Interviewer: How does a small helical binder cover exposed hydrophobic side chains when charged ones lie among them? That is the problem at this site on General odorant-binding protein 99a-like, from the nasuta subgroup.

The target: MFKYFVVCLALCSLADGERVQESGSEIIPNIEKCIKEYPLTAEVIAQIKRMEIPDLPEMRPFLLCLSLAMDIFFIPEGFDVDRLDDVIVTDLSQDEKLQIIHKCVDRNEQKSPAGEWAFRVHKCLVTSKIGDLARAKKAEA

The starting 75-residue minibinder: MDPNSKAGKVLALIEKEAKGEKLTEEEKAEYAKILQEVKENPAERKTFLAEIEEAYKEGQVTYAQIIFLLLALYS

The two are predicted to dock like this:
Amino acid sequence: MFKYFVVCLALCSLADGERVQESGSEIIPNIEKCIKEYPLTAEVIAQIKRMEIPDLPEMRPFLLCLSLAMDIFFIPEGFDVDRLDDVIVTDLSQDEKLQIIHKCVDRNEQKSPAGEWAFRVHKCLVTSKIGDLARAKKAEA
Amino acid sequence: MDPNSKAGKVLALIEKEAKGEKLTEEEKAEYAKILQEVKENPAERKTFLAEIEEAYKEGQVTYAQIIFLLLALYS
């Protein structure tokens, strides 16, 4: 006899984890929520499209929302290096890519709010050689 | 993927730009027109986004490109 009293625990214990799991399987709806909940100005969007991240208060909750939706950031652990490696596309060698990821990812010893933590890591990645190459490709057009 | 679909056309333009190639003014206009049509028609938007998600699963588009597309549609 299989009783589903796990159903009660699943409803209570998986609310946040379920959203993280769903973002891994349905990425577009989860990213849509972030864009709608944390609207950005046309100028800020133009900067992001140029592979720039302006140091603005609205960037912090936006980047945190995206990082959670992309399953690359988890509370309280922070960024997952392996998942970052999976989503970053670059012409750098795998070794150099991982060195940059490890340099930028930190364990939040400063105990920053999660938005500030997420912003710091994204800013580091975008200003690294990964970002330099991405911007250089656009400039060659 | 169907290269003649709205998603196929948009992905081709995204790939061209990702290679560092400059889009012509006609290509920029086509991109903007397709995104506007998708933005204005919920049924077309649903089909478009489903095709983009399928392309992501097949490794044909990156997370960053999806974010840029969604920013264009909803901003």

Designer: Burying hydrophobic surface generally helps, while stripping water from a charge has a cost. All structures here are modelled, and every effect on binding comes from calculation rather than experiment. Each round is compared with the working design, the best variant so far.

Interviewer: We begin with F68→N and L71→F in the binder's fourth helix. F68 rests against the target's K49, and L71 against its I35 and I45. What happens?

Designer: Predicted binding is about the same, so neither swap is kept. The binder shifts, both positions retain their partners, and F71 also reaches target F62. The swaps could each be neutral or could offset one another.

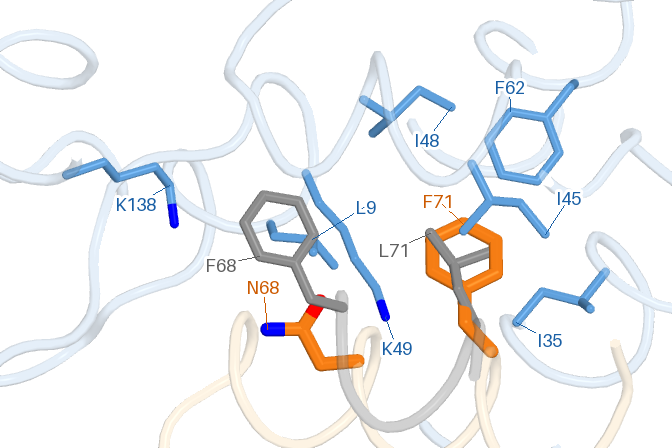
F68→N and L71→F near target I35, I45, K49 and F62, with old side chains gray, new ones orange and target residues blue. Throughout, dashed lines are the polar contacts of just the one model drawn; the text follows the consensus of the predictions, so the two can differ.

Interviewer: What about G20→M with L70→I? G20, in a loop, grazes target A141, while L70 on helix 4 covers target I28, I31 and E32.

Designer: That is a poorer predicted binder. The pose moves, M20 meets target K137, and I70 adds target I35. Isoleucine's branching near the backbone may suit the helix less well, but either swap could be responsible.

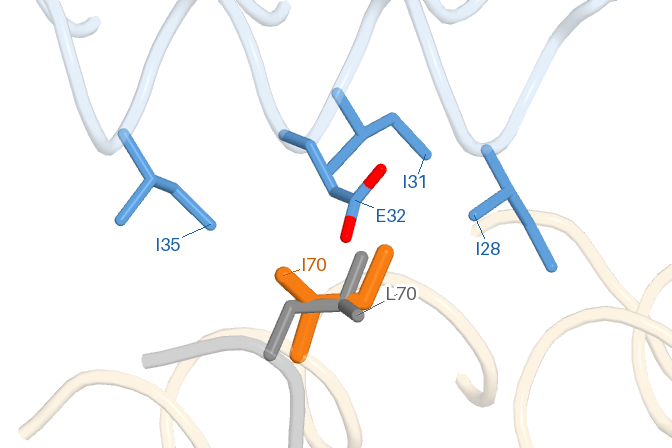
L70→I beside target I28, I31, E32 and I35.

Interviewer: I66 on helix 4 only brushes target I27, I28 and I31. How does I66→M fare?

Designer: It makes a poorer predicted binder. M66 lies against target I28 and M70, but the binder moves and its Y63 leaves target I27. The longer chain may disturb neighbouring packing.

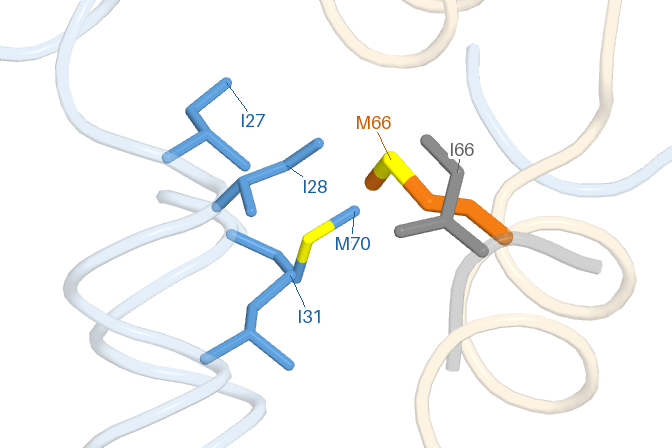
I66→M with target I27, I28, I31 and M70.

Interviewer: And L71→A, at the leucine touching target I35 and I45?

Designer: The variant is a poorer predicted binder. In a shifted pose, alanine keeps I45 but loses I35, probably because it is too short to span them.

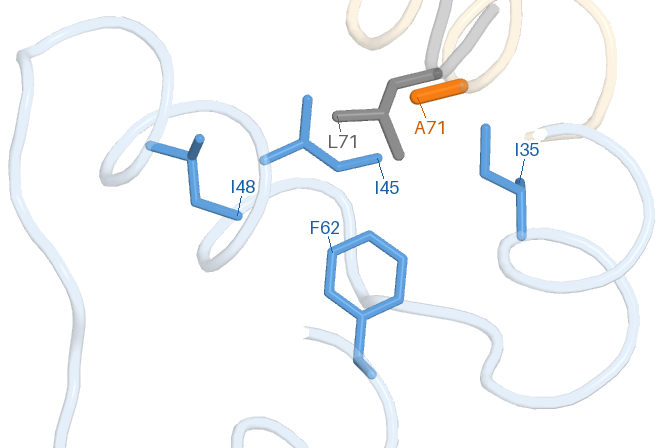
L71→A among target I35, I45, I48 and F62.

Interviewer: Loop residue K22 makes glancing contact with target A141. What does K22→R do?

Designer: It leaves predicted binding essentially unchanged, so lysine stays. Arginine lies against A141 and hydrogen-bonds to its backbone, perhaps gaining little because water competes at the target's chain end.

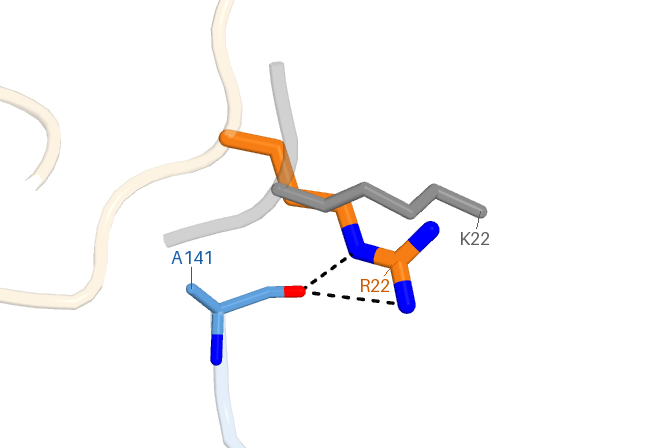
K22→R next to target A141.

Interviewer: Take L49→I with L70→Y. L49 on helix 3 touches target I28, and L70 touches target I28, I31 and E32.

Designer: Together they give a poorer predicted binder. Its placement is too uncertain to describe contacts. Tyrosine might be too bulky here, though its effect cannot be separated from its partner's.

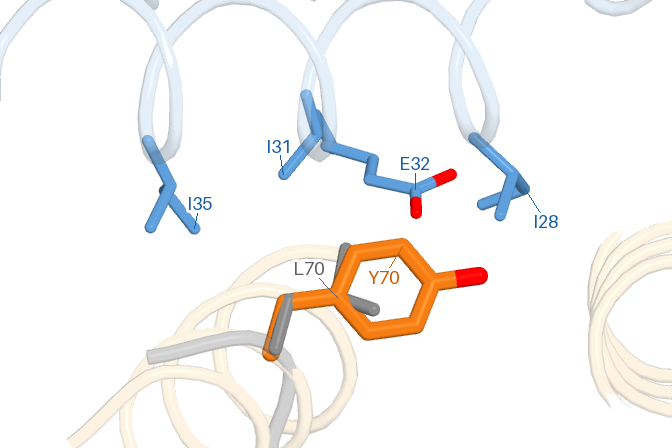
L70→Y with target I28, I31, E32 and I35.

Interviewer: I52 on helix 3 also leans on target I28. What comes of I52→R?

Designer: A far poorer predicted binder, with no reliable bound arrangement. A long, charged side chain plausibly disrupts the hydrophobic cluster around I28, or the binder's own packing.

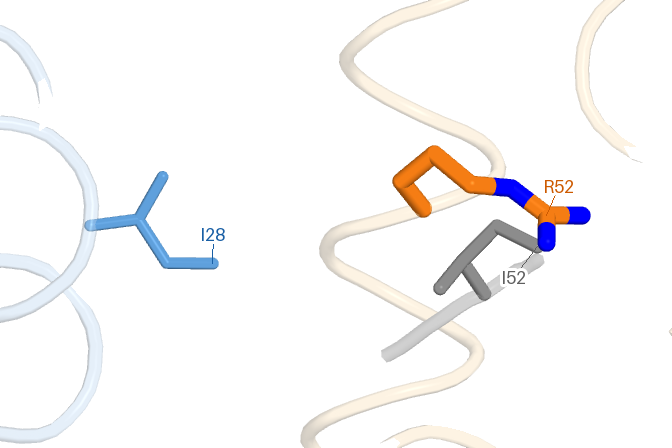
I52→R and target I28.

Interviewer: Its neighbour E53 sits against target I28 too. What about the charge reversal E53→K?

Designer: This is a poorer predicted binder. The pose changes and lysine meets target S25 instead. Glutamate may be better suited to the backbone at the start of the target helix, where amide groups seek hydrogen-bond acceptors.

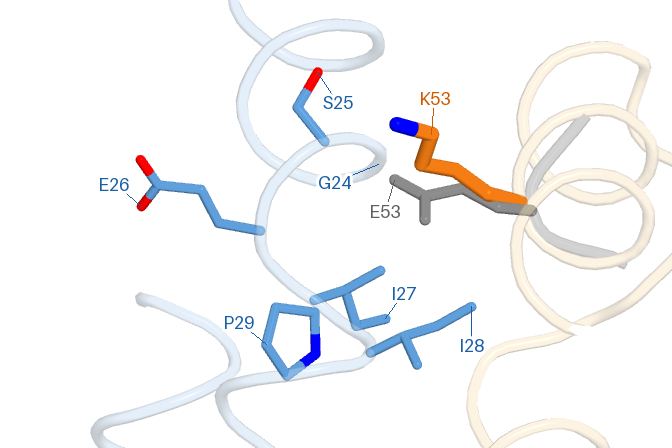
E53→K near target S25, E26, I27 and I28.

Interviewer: A72 on helix 4 scarcely reaches target K49. How does A72→D turn out?

Designer: It is a far better predicted binder and becomes the working design. Aspartate forms a salt bridge with K49, so pairing opposite charges beside the hydrophobic contacts is the likely source of the gain.

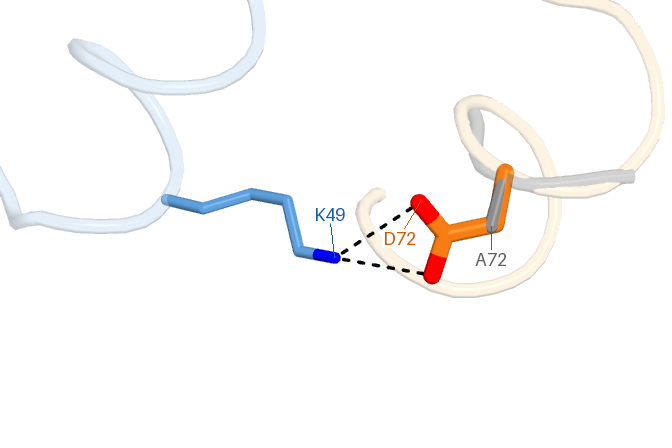
A72→D and target K49.

Interviewer: Now Y56→W with G59→I. Y56 on helix 3 covers target I27, and G59, in a loop, has no consistent target partner.

Designer: Predicted binding holds about level, and neither is carried forward. W56 only skims target I28, while binder E53 gains a hydrogen bond to that residue's backbone. I59 still finds no steady partner. Losses and gains may cancel.

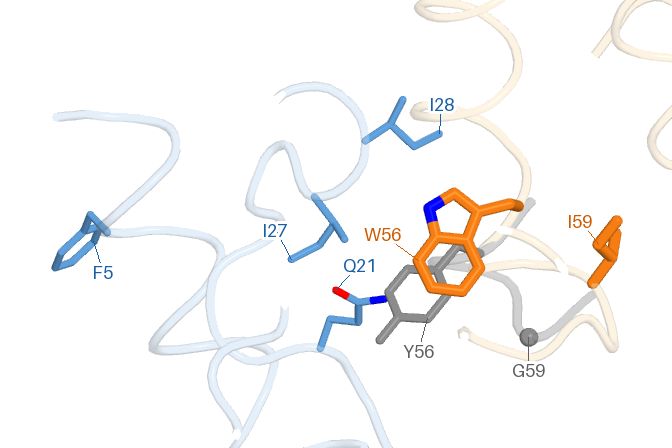
Y56→W and G59→I with target F5, Q21, I27 and I28.

Interviewer: What happens with D72→H, at the aspartate paired with target K49?

Designer: The result is a far poorer predicted binder. The binder shifts, the salt bridge disappears, and histidine hardly meets K49. Since histidine is mostly neutral, this supports charge as the useful property here.

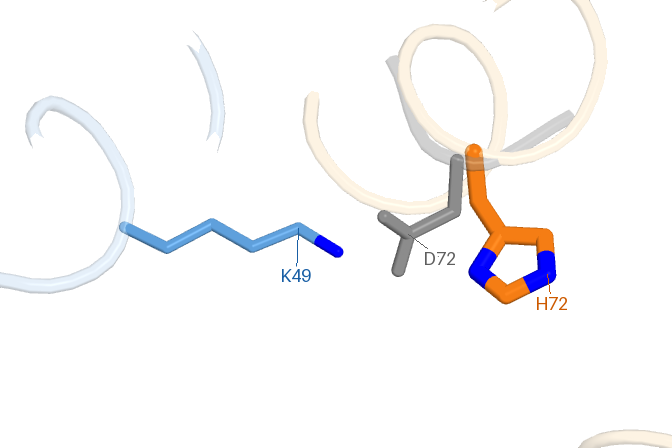
D72→H beside target K49.

Interviewer: And L70→K, where leucine contacts target I28, I31 and E32?

Designer: Lysine gives a poorer predicted binder. It retains I28 and I31 and hydrogen-bonds to the backbone of target P29, while binder L49 loses I28. That bond probably fails to repay the cost of placing a charge among hydrophobic groups.

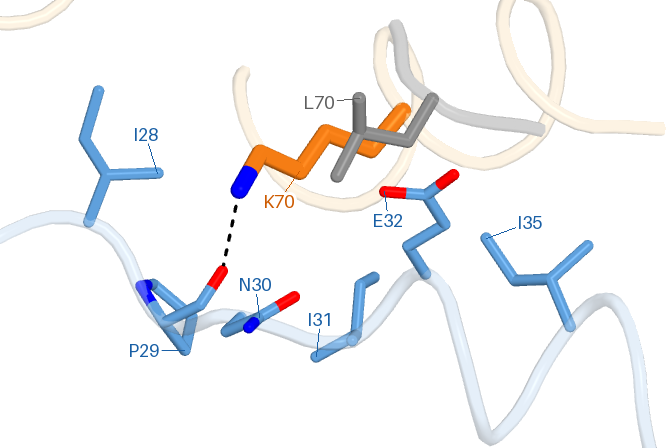
L70→K among target I28, P29, I31 and E32.

Interviewer: How about L71→V, in place of the leucine against target I35 and I45?

Designer: That variant is a far poorer predicted binder. Valine touches both residues too, so the contacts do not explain the drop. Shorter reach, as with alanine, may matter, along with valine's weaker preference for helices.

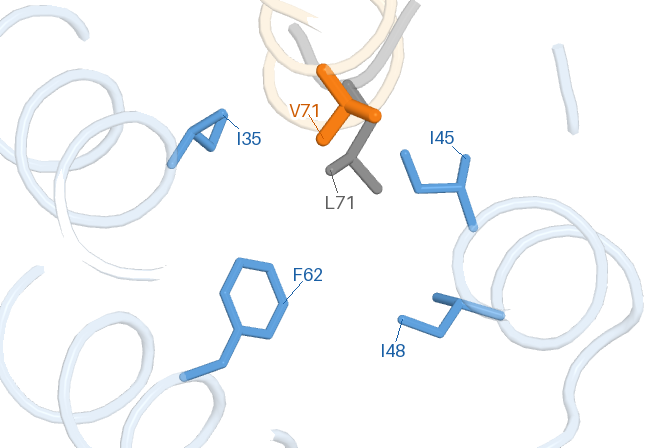
L71→V with target I35, I45, I48 and F62.

Interviewer: This round pairs T62→F with I66→V. Loop residue T62 lightly touches target V89, and I66 brushes target I27, I28 and I31.

Designer: The pair yields a poorer predicted binder. F62 settles against V89 and V66 against I28, which leaves the loss unexplained and assignable to neither swap alone.

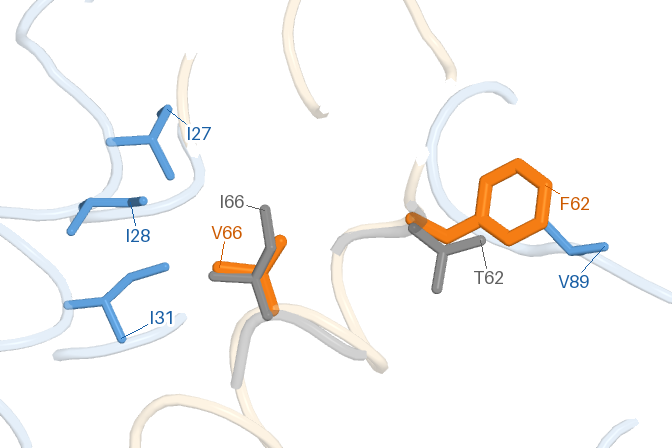
T62→F and I66→V near target I27, I28, I31 and V89.

Interviewer: What of G20→R with L49→A? G20 grazes target A141, and L49 rests on target I28.

Designer: A poorer predicted binder results. R20 touches target K137 and forms a salt bridge with target E140, and A49 still meets I28. Lost hydrophobic bulk at 49 may outweigh the bridge, although replacing a loop glycine could also cost something.

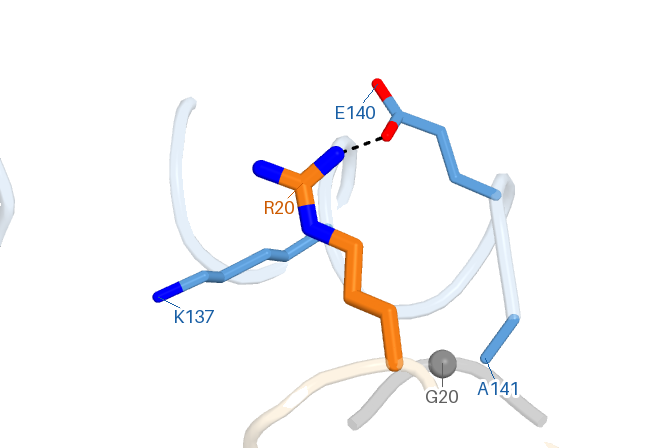
G20→R with target K137, E140 and A141.

Interviewer: Y63, at the start of helix 4, contacts target I27, M70 and V87. What does Y63→P do?

Designer: It produces a better predicted binder, so P63 joins D72 in the working design. Proline keeps the same partners, and binder E53 moves its hydrogen bond from the backbone of target E26 to that of I27. Proline often fits a helix's first turn and may steady this one.

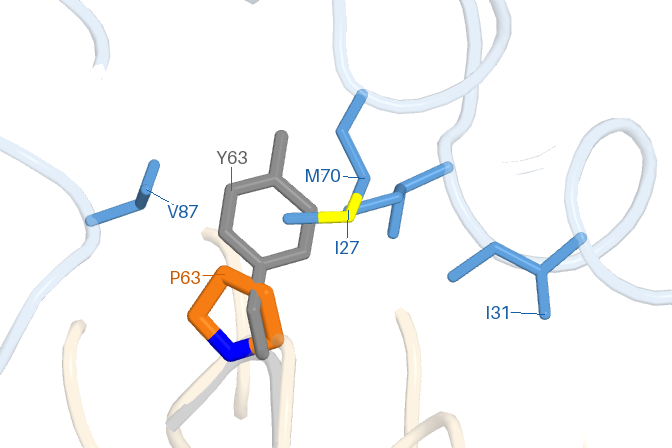
Y63→P among target I27, I31, M70 and V87.

Interviewer: And A64→F with I67→T, both on helix 4? A64 has no stable target contact, while I67 touches target I31 and L66.

Designer: The combination is a better predicted binder, and both swaps are kept. F64 lies against target M70, V87 and H122, and T67 retains I31 and L66. The ring's added coverage is a plausible reason, but neither swap is assessed alone.

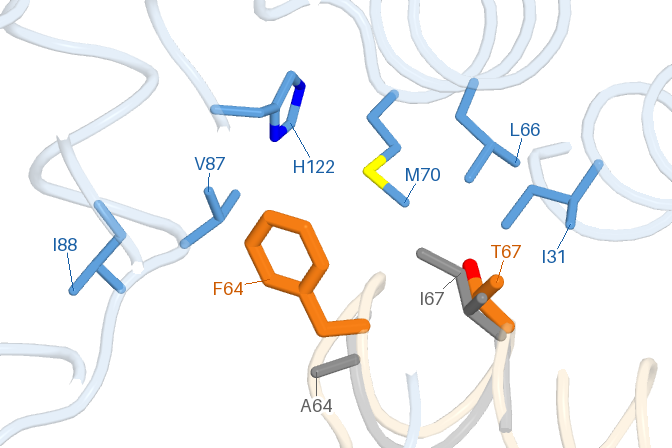
A64→F and I67→T with target I31, L66, M70, V87 and H122.

Interviewer: Which variant ranks highest overall?

Designer: The one carrying Y63→P, A64→F, I67→T and A72→D, a far better predicted binder than the start.

Its sequence: MDPNSKAGKVLALIEKEAKGEKLTEEEKAEYAKILQEVKENPAERKTFLAEIEEAYKEGQVTPFQITFLLLDLYS

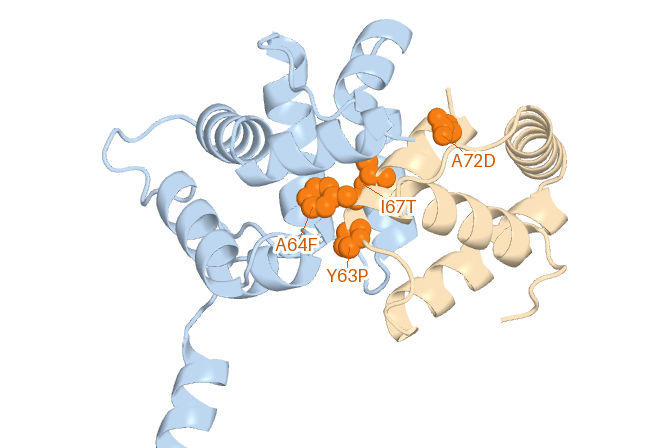
The whole final complex, with the target pale blue, the binder pale orange and side chains that differ from the start as orange spheres.

Interviewer: So what does this target want from a binder?

Designer: The predictions favor a hydrophobic face on helices 3 and 4, bordered by well-placed acidic residues. Binder L49, I52 and L70 gather around target I28, and binder L71 spans target I35 and I45. Proline at 63 suits the patch around target M70 and V87, and phenylalanine at 64 is favored in combination with threonine at 67. At the edges, binder D72 pairs with target K49, and binder E53 hydrogen-bonds to the backbone of target I27 and I28.

They disfavor positive charge at binder positions 52, 53 and 70, smaller side chains at 71, methionine at 66, and losing the negative charge at 72. Extra contacts from the binder's loops bring no clear predicted gain in these variants, so the fit of the helical face deserves priority.